The starting design was a 71-residue minibinder, a short strand followed by two helices, set against the human ribosome maturation protein SBDS.

Target sequence: SIFTPTNQIRLTNVAVVRMKRAGKRFEIACYKNKVVGWRSGVEKDLDEVLQTHSVFVNVSKGQVAKKEDLISAFGTDDQTEICKQILTKGEVQVSDKERHTQLEQMFRDIATIVADKCVNPETKRPYTVILIERAMKDIHYSVKTNKSTKQQALEVIKQLKEKMKIERAHMRLRFILPVNEGKKLKEKLKPLIKVIESEDYGQQLEIVCLIDPGCFREIDELIKKETKGKGSLEVLNLKDVEEGDEKFE

Starting design: DEEVFSPEGVYRFIMIRYTYTMGRIMGTRKEIRAGPTRGNRRELRKLMRIMREIMREMMSFMRAVAEALAQ

Predicted starting complex, target first:
Amino acid sequence: SIFTPTNQIRLTNVAVVRMKRAGKRFEIACYKNKVVGWRSGVEKDLDEVLQTHSVFVNVSKGQVAKKEDLISAFGTDDQTEICKQILTKGEVQVSDKERHTQLEQMFRDIATIVADKCVNPETKRPYTVILIERAMKDIHYSVKTNKSTKQQALEVIKQLKEKMKIERAHMRLRFILPVNEGKKLKEKLKPLIKVIESEDYGQQLEIVCLIDPGCFREIDELIKKETKGKGSLEVLNLKDVEEGDEKFE
Amino acid sequence: DEEVFSPEGVYRFIMIRYTYTMGRIMGTRKEIRAGPTRGNRRELRKLMRIMREIMREMMSFMRAVAEALAQ
């Protein structure tokens, strides 16, 4: 059979804003991407934001709220005023697809932070974002939308320490660069370096510095490219990052 | 919780918009008959634009229903 569903019913351009009050759930229907403009004061015409001034129990089912419930929850049956309250203070609902996309992006952002700040203490080399993502999936880490990605990265590091060789650290590097290329290359390297600990201008430019591990690959590639392989990079050691006394948290 | 839109829900939503907007159109026309102003004429033009959007959505919905039933 070549029969496919090509005639789908559409409800376009609707954003739902929800508020719980007096133990009941209330919703309003807005145009997509218009709630921000109202809240910021850019859009002042309510009719450009609301698709109707009706207050719903459930927009997607077309169920309007009862007058008694509106009076009980809001102290008025003036639906336009109730819509304004919900617009201002309510929670904008995202679709399952948008929620899934948001969670995926947060998951990758967390993995990126972990990869940027952590090394394998045995190899003294950073982890890739992909490898951190795989490790996070193996421990079944669940992203929380109510916590920052930085806070969650710290939680991930703590949990991953139980399963793999990982620690939060700065990498201390030594560069040996040809003098004729060194000054220009140093300027390109500066944005990637956290702290320069020493410089020695002799027959070769020697720089000792600290970096976040996430910068390692870019630094290595830049040195090799700009010196045509004649510059060298050595990992000297790792410098632990102090997080404070965790016994008293 | 993800809310699932049903065909009945879409129809009800469109009709709620229609009923509300039509009521406002009728009220605004009454105001214009009593005393036209730039403000109430602008309001009517806006409401007529919104009504045209609602009617387009109703037609699109009815077409989608008819096409689904033909399958």

All complex structures were predicted, and every effect on binding was computed from them rather than measured.

On the binder's strand, Phe5 lay against target Leu11, Val14 and Ser60. The first helix placed Phe13 and Ile16 on a largely hydrophobic patch around target Phe56, while Arg17 hydrogen-bonded to target Tyr31 and Gln51, and Tyr20 to target His53. Binder Arg24, Lys46 and Arg49 formed salt bridges with an acidic cluster of target Asp45, Asp47 and Glu48. Binder Pro7, Val10, Phe61 and Ala64 gathered around target Ile9. This design served as the first lead, and all substitutions refer to the binder.

## Mutant 1

E2D+E3F+F5M+A64Q left predicted affinity about the same. Binder Phe3 paired with the backbone of target Leu11 and reached target Val14, Val16 and Val59. Met5 bonded to the backbone of target Ile9 but gave up Val14, and Gln64 only grazed Ile9. Gains and losses may have cancelled, and the starting design remained the current lead.

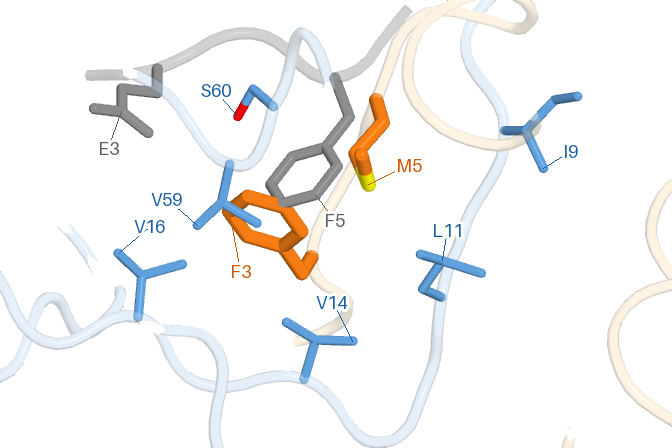
E3F and F5M near target Ile9, Leu11, Val14 and Ser60, with the old binder laid onto the new pose, old side chains in gray, new ones in orange and target residues in blue. Only one of the repeated predictions is pictured each time, with dashes for its possible hydrogen bonds; the text goes by what most predictions agree on, which may be fewer bonds.

## Mutant 2

With I16V+A68I, predicted affinity rose. The smaller Val16 kept its contacts with target Phe56 and Val64, Ile68 found no steady partner, and binder Arg12 lost a hydrogen bond to the backbone of target Lys61. These contacts did not explain the gain, and neither substitution was tested alone. Both were carried forward in the current lead.

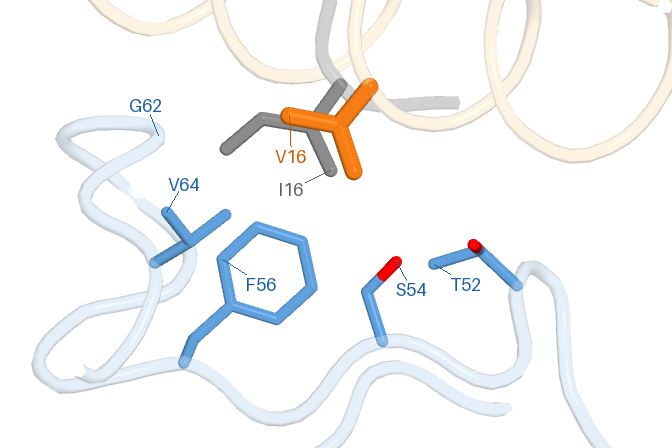
I16V beside target Phe56, Gly62 and Val64.

## Mutant 3

Predicted affinity held steady with E2A+F5M+K30R+E53R. Ala2 gave up a salt bridge to target Arg10, and Met5 no longer reached target Val59. Arg53 preserved the hydrogen bond to target Tyr31 despite the charge reversal, although binder Arg17 lost its own bond to that residue. Arg30 stayed off the interface, and the mutant was not kept.

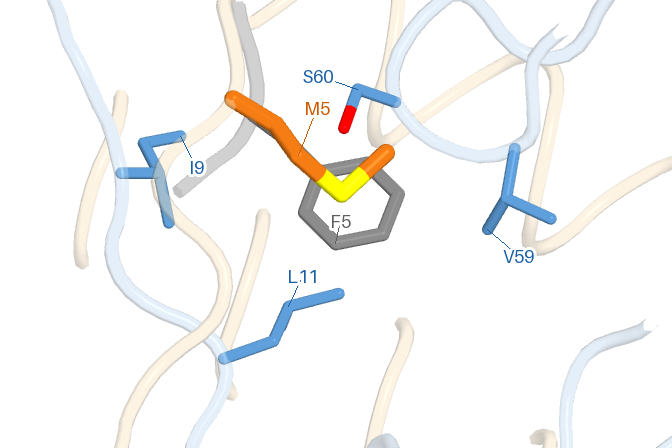
F5M among target Ile9, Leu11, Val59 and Ser60.

## Mutant 4

V4Y+R17Q lowered predicted affinity and was set aside. Tyr4 added contacts with target Thr4 and Arg10. Gln17 still hydrogen-bonded to target Gln51 but lost the bonds to its backbone and to target Tyr31. The shorter, neutral side chain may have suited this polar site less well than arginine, though the tyrosine could also have contributed.

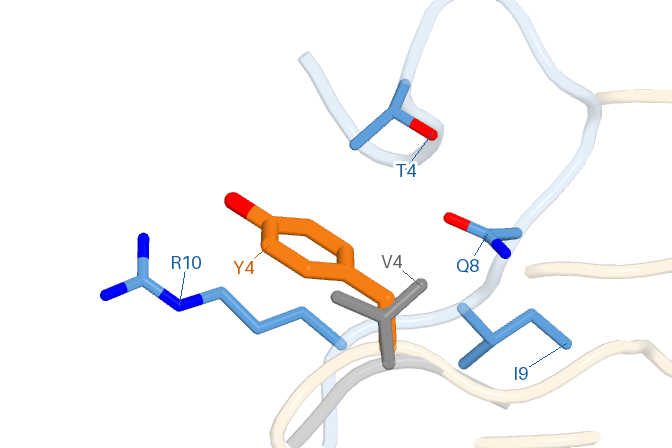
V4Y next to target Thr4, Gln8 and Arg10.

## Mutant 5

Predicted affinity fell sharply with F5Q+R12D+V16M+R24N. Gln5 put a polar amide against hydrophobic target Leu11, Asp12 lost touch with target Gly62, and Asn24 gave up the salt bridge to target Asp47. Met16 kept the same neighbours as valine. The binder also shifted on the target, so the damage may have had several sources. The current lead stood.

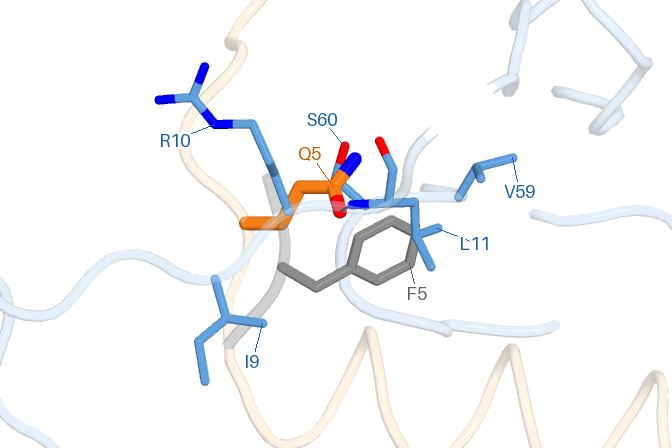
F5Q beside target Arg10, Leu11 and Ser60.

## Mutant 6

E2D+E3L+F5M+R29M made no appreciable difference to predicted affinity. Asp2 retained the salt bridge to target Arg10, Leu3 added contact with target Ser60, and Met5 lost target Val59. Met29 had no steady partner. The strand's backbone bonds to target Ile9 and Leu11 survived, which may explain the tolerance. None of these substitutions was adopted here.

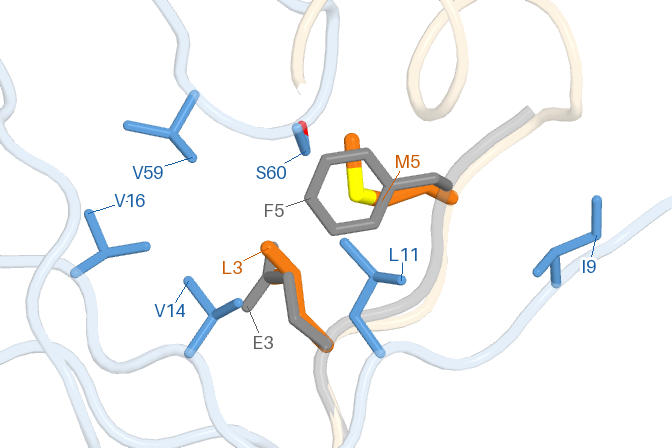
E3L and F5M against target Ile9, Leu11, Val14 and Ser60.

## Mutant 7

A large fall in predicted affinity followed F5H+Y20Q+R24Y+K46A. Replacing binder Arg24 and Lys46 removed the salt bridges to target Asp45 and Asp47, and the binder moved. His5 kept the strand pairing, and Gln20 formed hydrogen bonds around target His53. Lost charge complementarity was a plausible cause, although it was not isolated. The mutant was dropped.

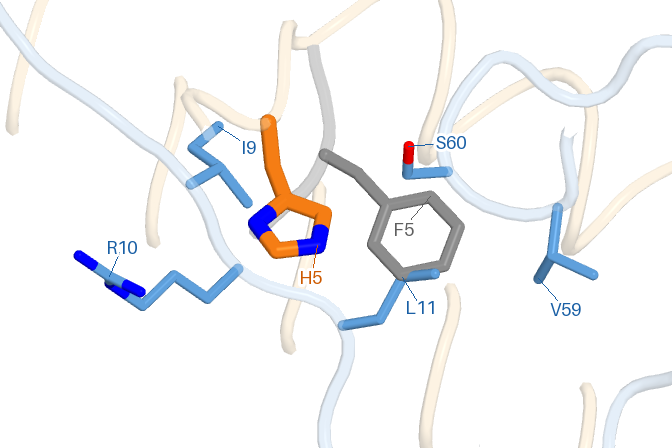
F5H near target Ile9, Arg10, Leu11 and Ser60.

## Mutant 8

E3L+F5M+V10A+E53R raised predicted affinity slightly and became the current lead. Leu3 and Met5 maintained the backbone pairing and presented hydrophobic side chains to target Val14 and Leu11. Ala10 still touched target Ile9. Arg53 bonded to target Tyr31, while binder Arg17 lost its bonds to Tyr31 and the target Gln51 backbone. Only V10A had not already appeared in a neutral mutant, but the combination was also new, so credit could not be assigned.

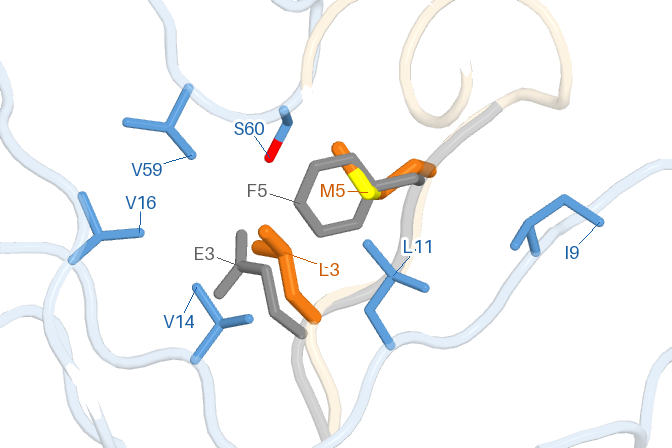
F5M and E3L alongside target Leu11, Val14, Val16 and Ser60.

## Mutant 9

Predicted affinity was essentially unchanged by E2D+F13Y+R42K+S60D. Tyr13 occupied the same patch as phenylalanine, apart from losing target Val14, which suggested that either ring could fit. Asp2 touched target Arg10 without a salt bridge, and binder Lys42 and Asp60 made no lasting contacts. The current lead was retained.

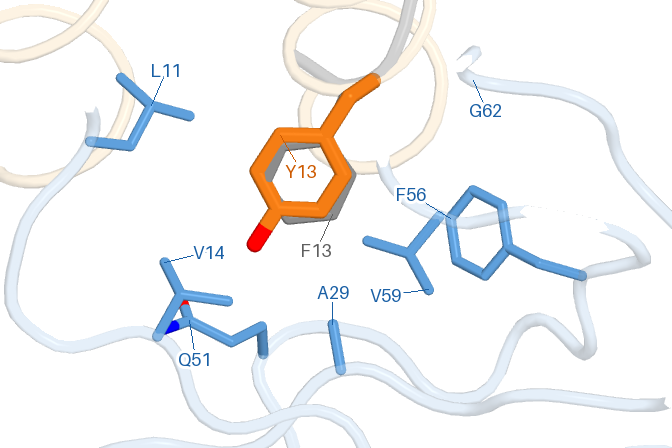
F13Y among target Leu11, Val14, Ala29, Phe56 and Val59.

## Mutant 10

With P7Q+R24Y, predicted affinity fell steeply. Gln7 kept target Ile9 but lost target Asn7, and Tyr24 could not replace the salt bridge to target Asp47. This matched the other mutants lacking Arg24, although removing a rigid proline near the start of the first helix may also have mattered. Neither substitution was kept.

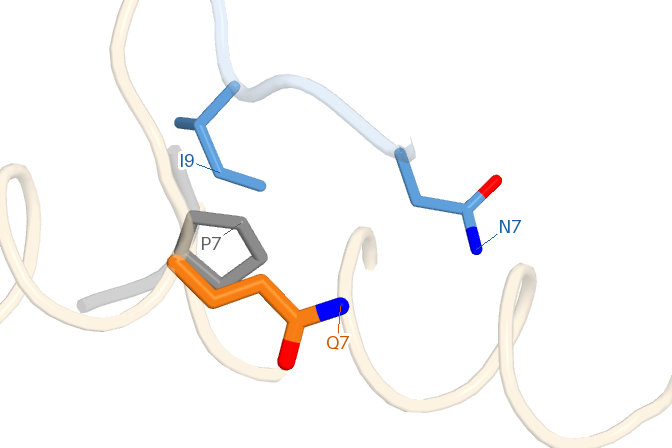
P7Q beside target Asn7 and Ile9.

## Mutant 11

V16W+F61I+R63I+E67F reduced predicted affinity. Trp16 added a hydrogen bond to the backbone of target Gly62, Phe67 reached target Phe3, and Ile63 remained out of contact. However, Ile61 moved from target Ile9 to Leu11, and binder Pro7 also left Ile9. Poorer coverage of that hydrophobic residue may have outweighed the additions, and the mutant was discarded.

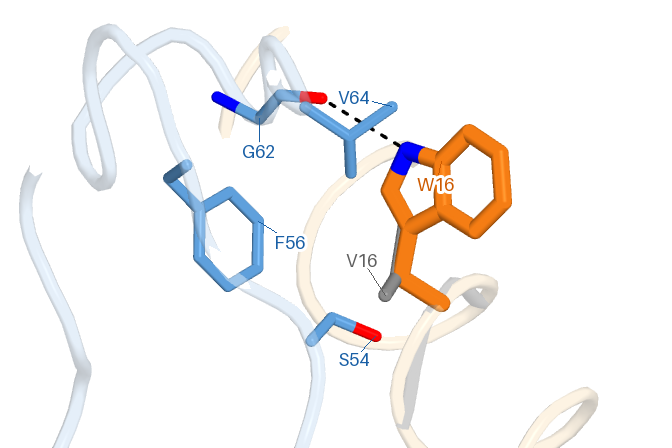
V16W near target Phe56, Gly62 and Val64.

## Mutant 12

Predicted affinity dropped far below that of the current lead with M5Y+A10L+V16I+R17H. Tyr5 reached target Val59 and Leu10 reached target Leu11, but binder Phe13 lost target Leu11 and Val14, possibly through crowding. His17 bonded to the backbone of target Gln51 and lost target Thr52, while Ile16 kept the same partners. The set was not carried forward.

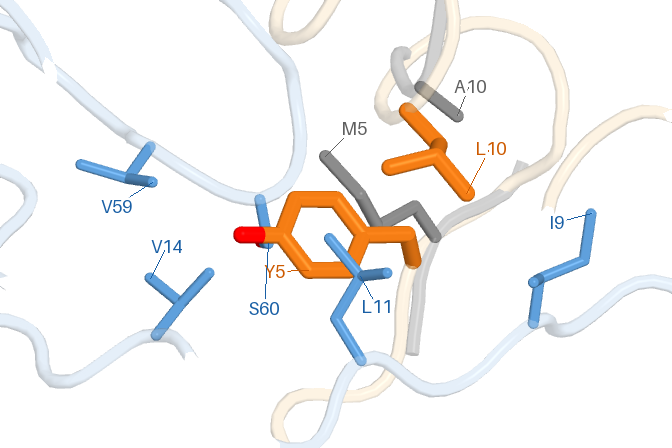
M5Y and A10L with target Ile9, Leu11, Val14 and Val59.

## Mutant 13

V4T+M5I+Y20G+A64M brought a fall in predicted affinity. Gly20 abolished the tyrosine's contacts with target Thr52 and His53, and glycine also tends to destabilize helices. Thr4 lost target Arg10. New contacts from Ile5 to target Gln8 and from Met64 to target Phe3 apparently did not compensate, so the current lead stayed.

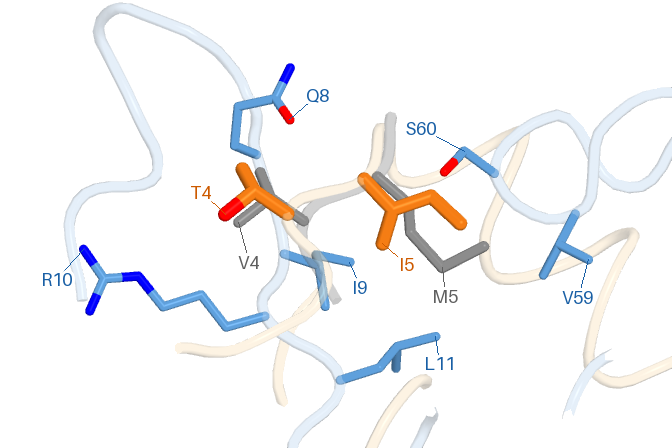
M5I and V4T along target Gln8, Ile9, Arg10 and Leu11.

## Mutant 14

After E2A+I14L, predicted affinity stayed level. Ala2 remained against target Arg10 and Thr12 without the salt bridge, and Leu14 made no persistent contact. As in mutant 3, that salt bridge appeared dispensable. The pair was not adopted.

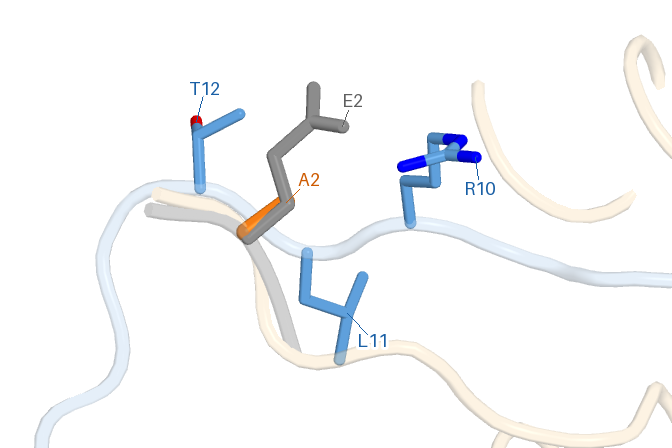
E2A next to target Arg10, Leu11 and Thr12.

## Mutant 15

E2D+K30R+I54L+A64Q scarcely moved predicted affinity. Gln64 settled against target Ile9 and hydrogen-bonded to the backbone of target Arg10, while Asp2 lost the salt bridge to that arginine. Arg30 and Leu54 lay outside the interface. The added bond brought no evident net benefit, and the current lead was unchanged.

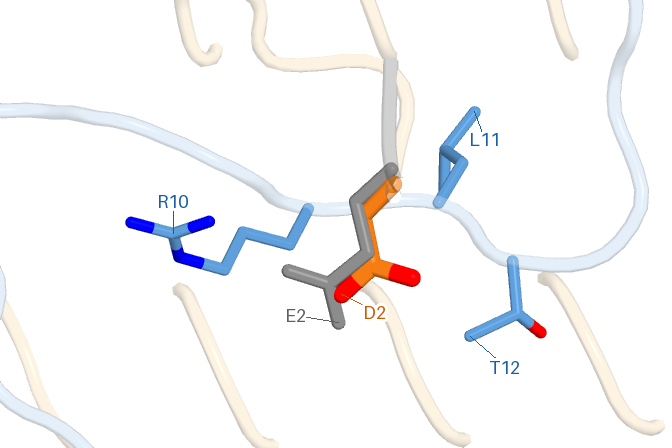
E2D beside target Arg10, Leu11 and Thr12.

## Mutant 16

Predicted affinity fell heavily with P7I+V16L+R17T+K46Y. Thr17 lost the hydrogen bond to target Gln51, and Tyr46 exchanged salt bridges with target Asp45 and Asp47 for hydrogen bonds in the same cluster. Binder Arg53 also left target Tyr31. Because Ile7 and Leu16 kept their neighbours, the loss of the basic side chains seemed the likelier cause. The mutant was rejected.

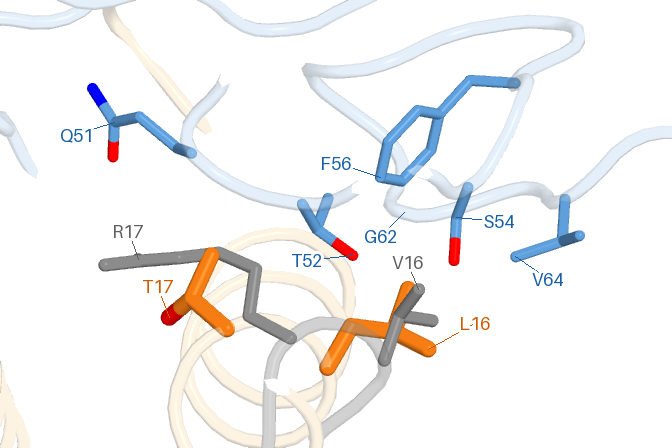
V16L and R17T near target Gln51, Thr52, Phe56 and Val64.

## Mutant 17

R12L+Y20H+F61E+E67L lowered predicted affinity and was not kept. His20 still touched target His53 but lost the hydrogen bond and the contact with target Thr52. Glu61 left target Ile9 and set a charge against hydrophobic target Leu11, and binder Pro7 lost Ile9 too. Either site could account for the fall. Leu12 stayed on target Gly62, and Leu67 had no steady partner.

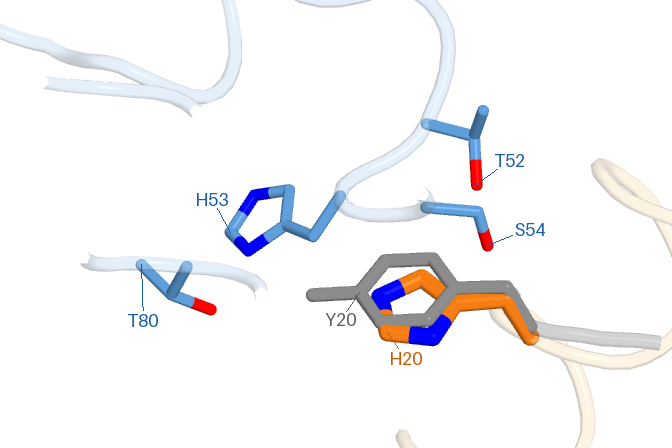
Y20H beside target Thr52, His53 and Ser54.

## Mutant 18

With F13Y+I14L+E57D+A64Q, predicted affinity rose slightly, and the mutant became the current lead. Tyr13 held the hydrophobic patch except for target Val14, while Leu14 now met target Leu11, which Asp57 only brushed. Gln64 bonded to the backbone of target Arg10, and binder Ile50 gained contact with target Asp47. All but E57D had appeared in neutral mutants, so the gain could have come from that substitution or from the combination.

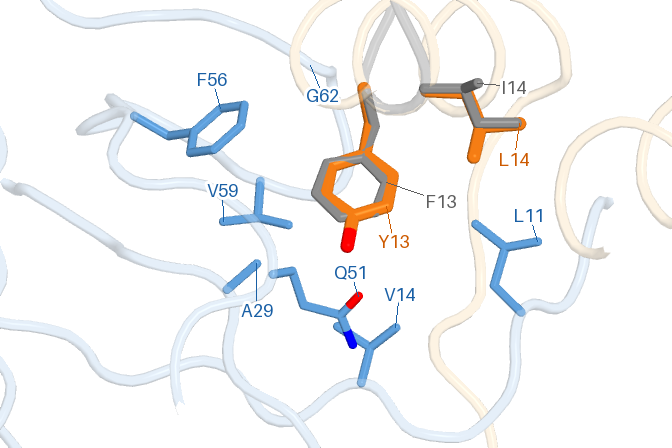
F13Y and I14L among target Leu11, Ala29, Phe56 and Val59.

## The best design and what the predictions favored

Mutant 18 ranked best overall, with a confidently modelled interface and a predicted affinity far above that of the start. It combined the substitutions of mutants 2, 8 and 18.

Final design: DELVMSPEGAYRYLMVRYTYTMGRIMGTRKEIRAGPTRGNRRELRKLMRIMRRIMRDMMSFMRQVAEILAQ

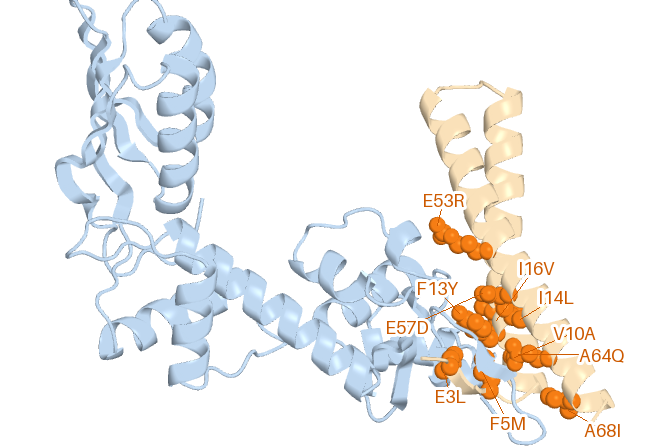
The whole final complex, with the target in pale blue, the binder in pale orange and side chains that differ from the start as orange spheres.

The predictions favored a binder that joined strand pairing and hydrophobic coverage to complementary charge, though every preference was inferred from combined substitutions. Binder positions 3 and 5 paired with the backbone of target Leu11 and Ile9 and were well served by hydrophobic side chains such as leucine and methionine. The patch around target Phe56 suited phenylalanine or tyrosine at binder position 13 and a compact valine at 16. Binder Pro7, Phe61 and a small residue at 10 covered target Ile9.

On the polar side, the favored designs kept binder Arg17 at target Gln51, Tyr20 at target His53, and Arg24 and Lys46 at the target's acidic cluster. Binder Arg49 also paired there but was never varied. Binder position 2 tolerated loss of its charge, and position 53 accepted either glutamate or arginine against target Tyr31.

The predictions argued most strongly against removing positive charge from binder positions 24 and 46, which always accompanied a large fall in predicted affinity. They also disfavored mutants that replaced binder Pro7, Arg17, Tyr20 or Phe61, put glutamine or histidine at position 5, or enlarged positions 10 or 16, even when new contacts formed elsewhere.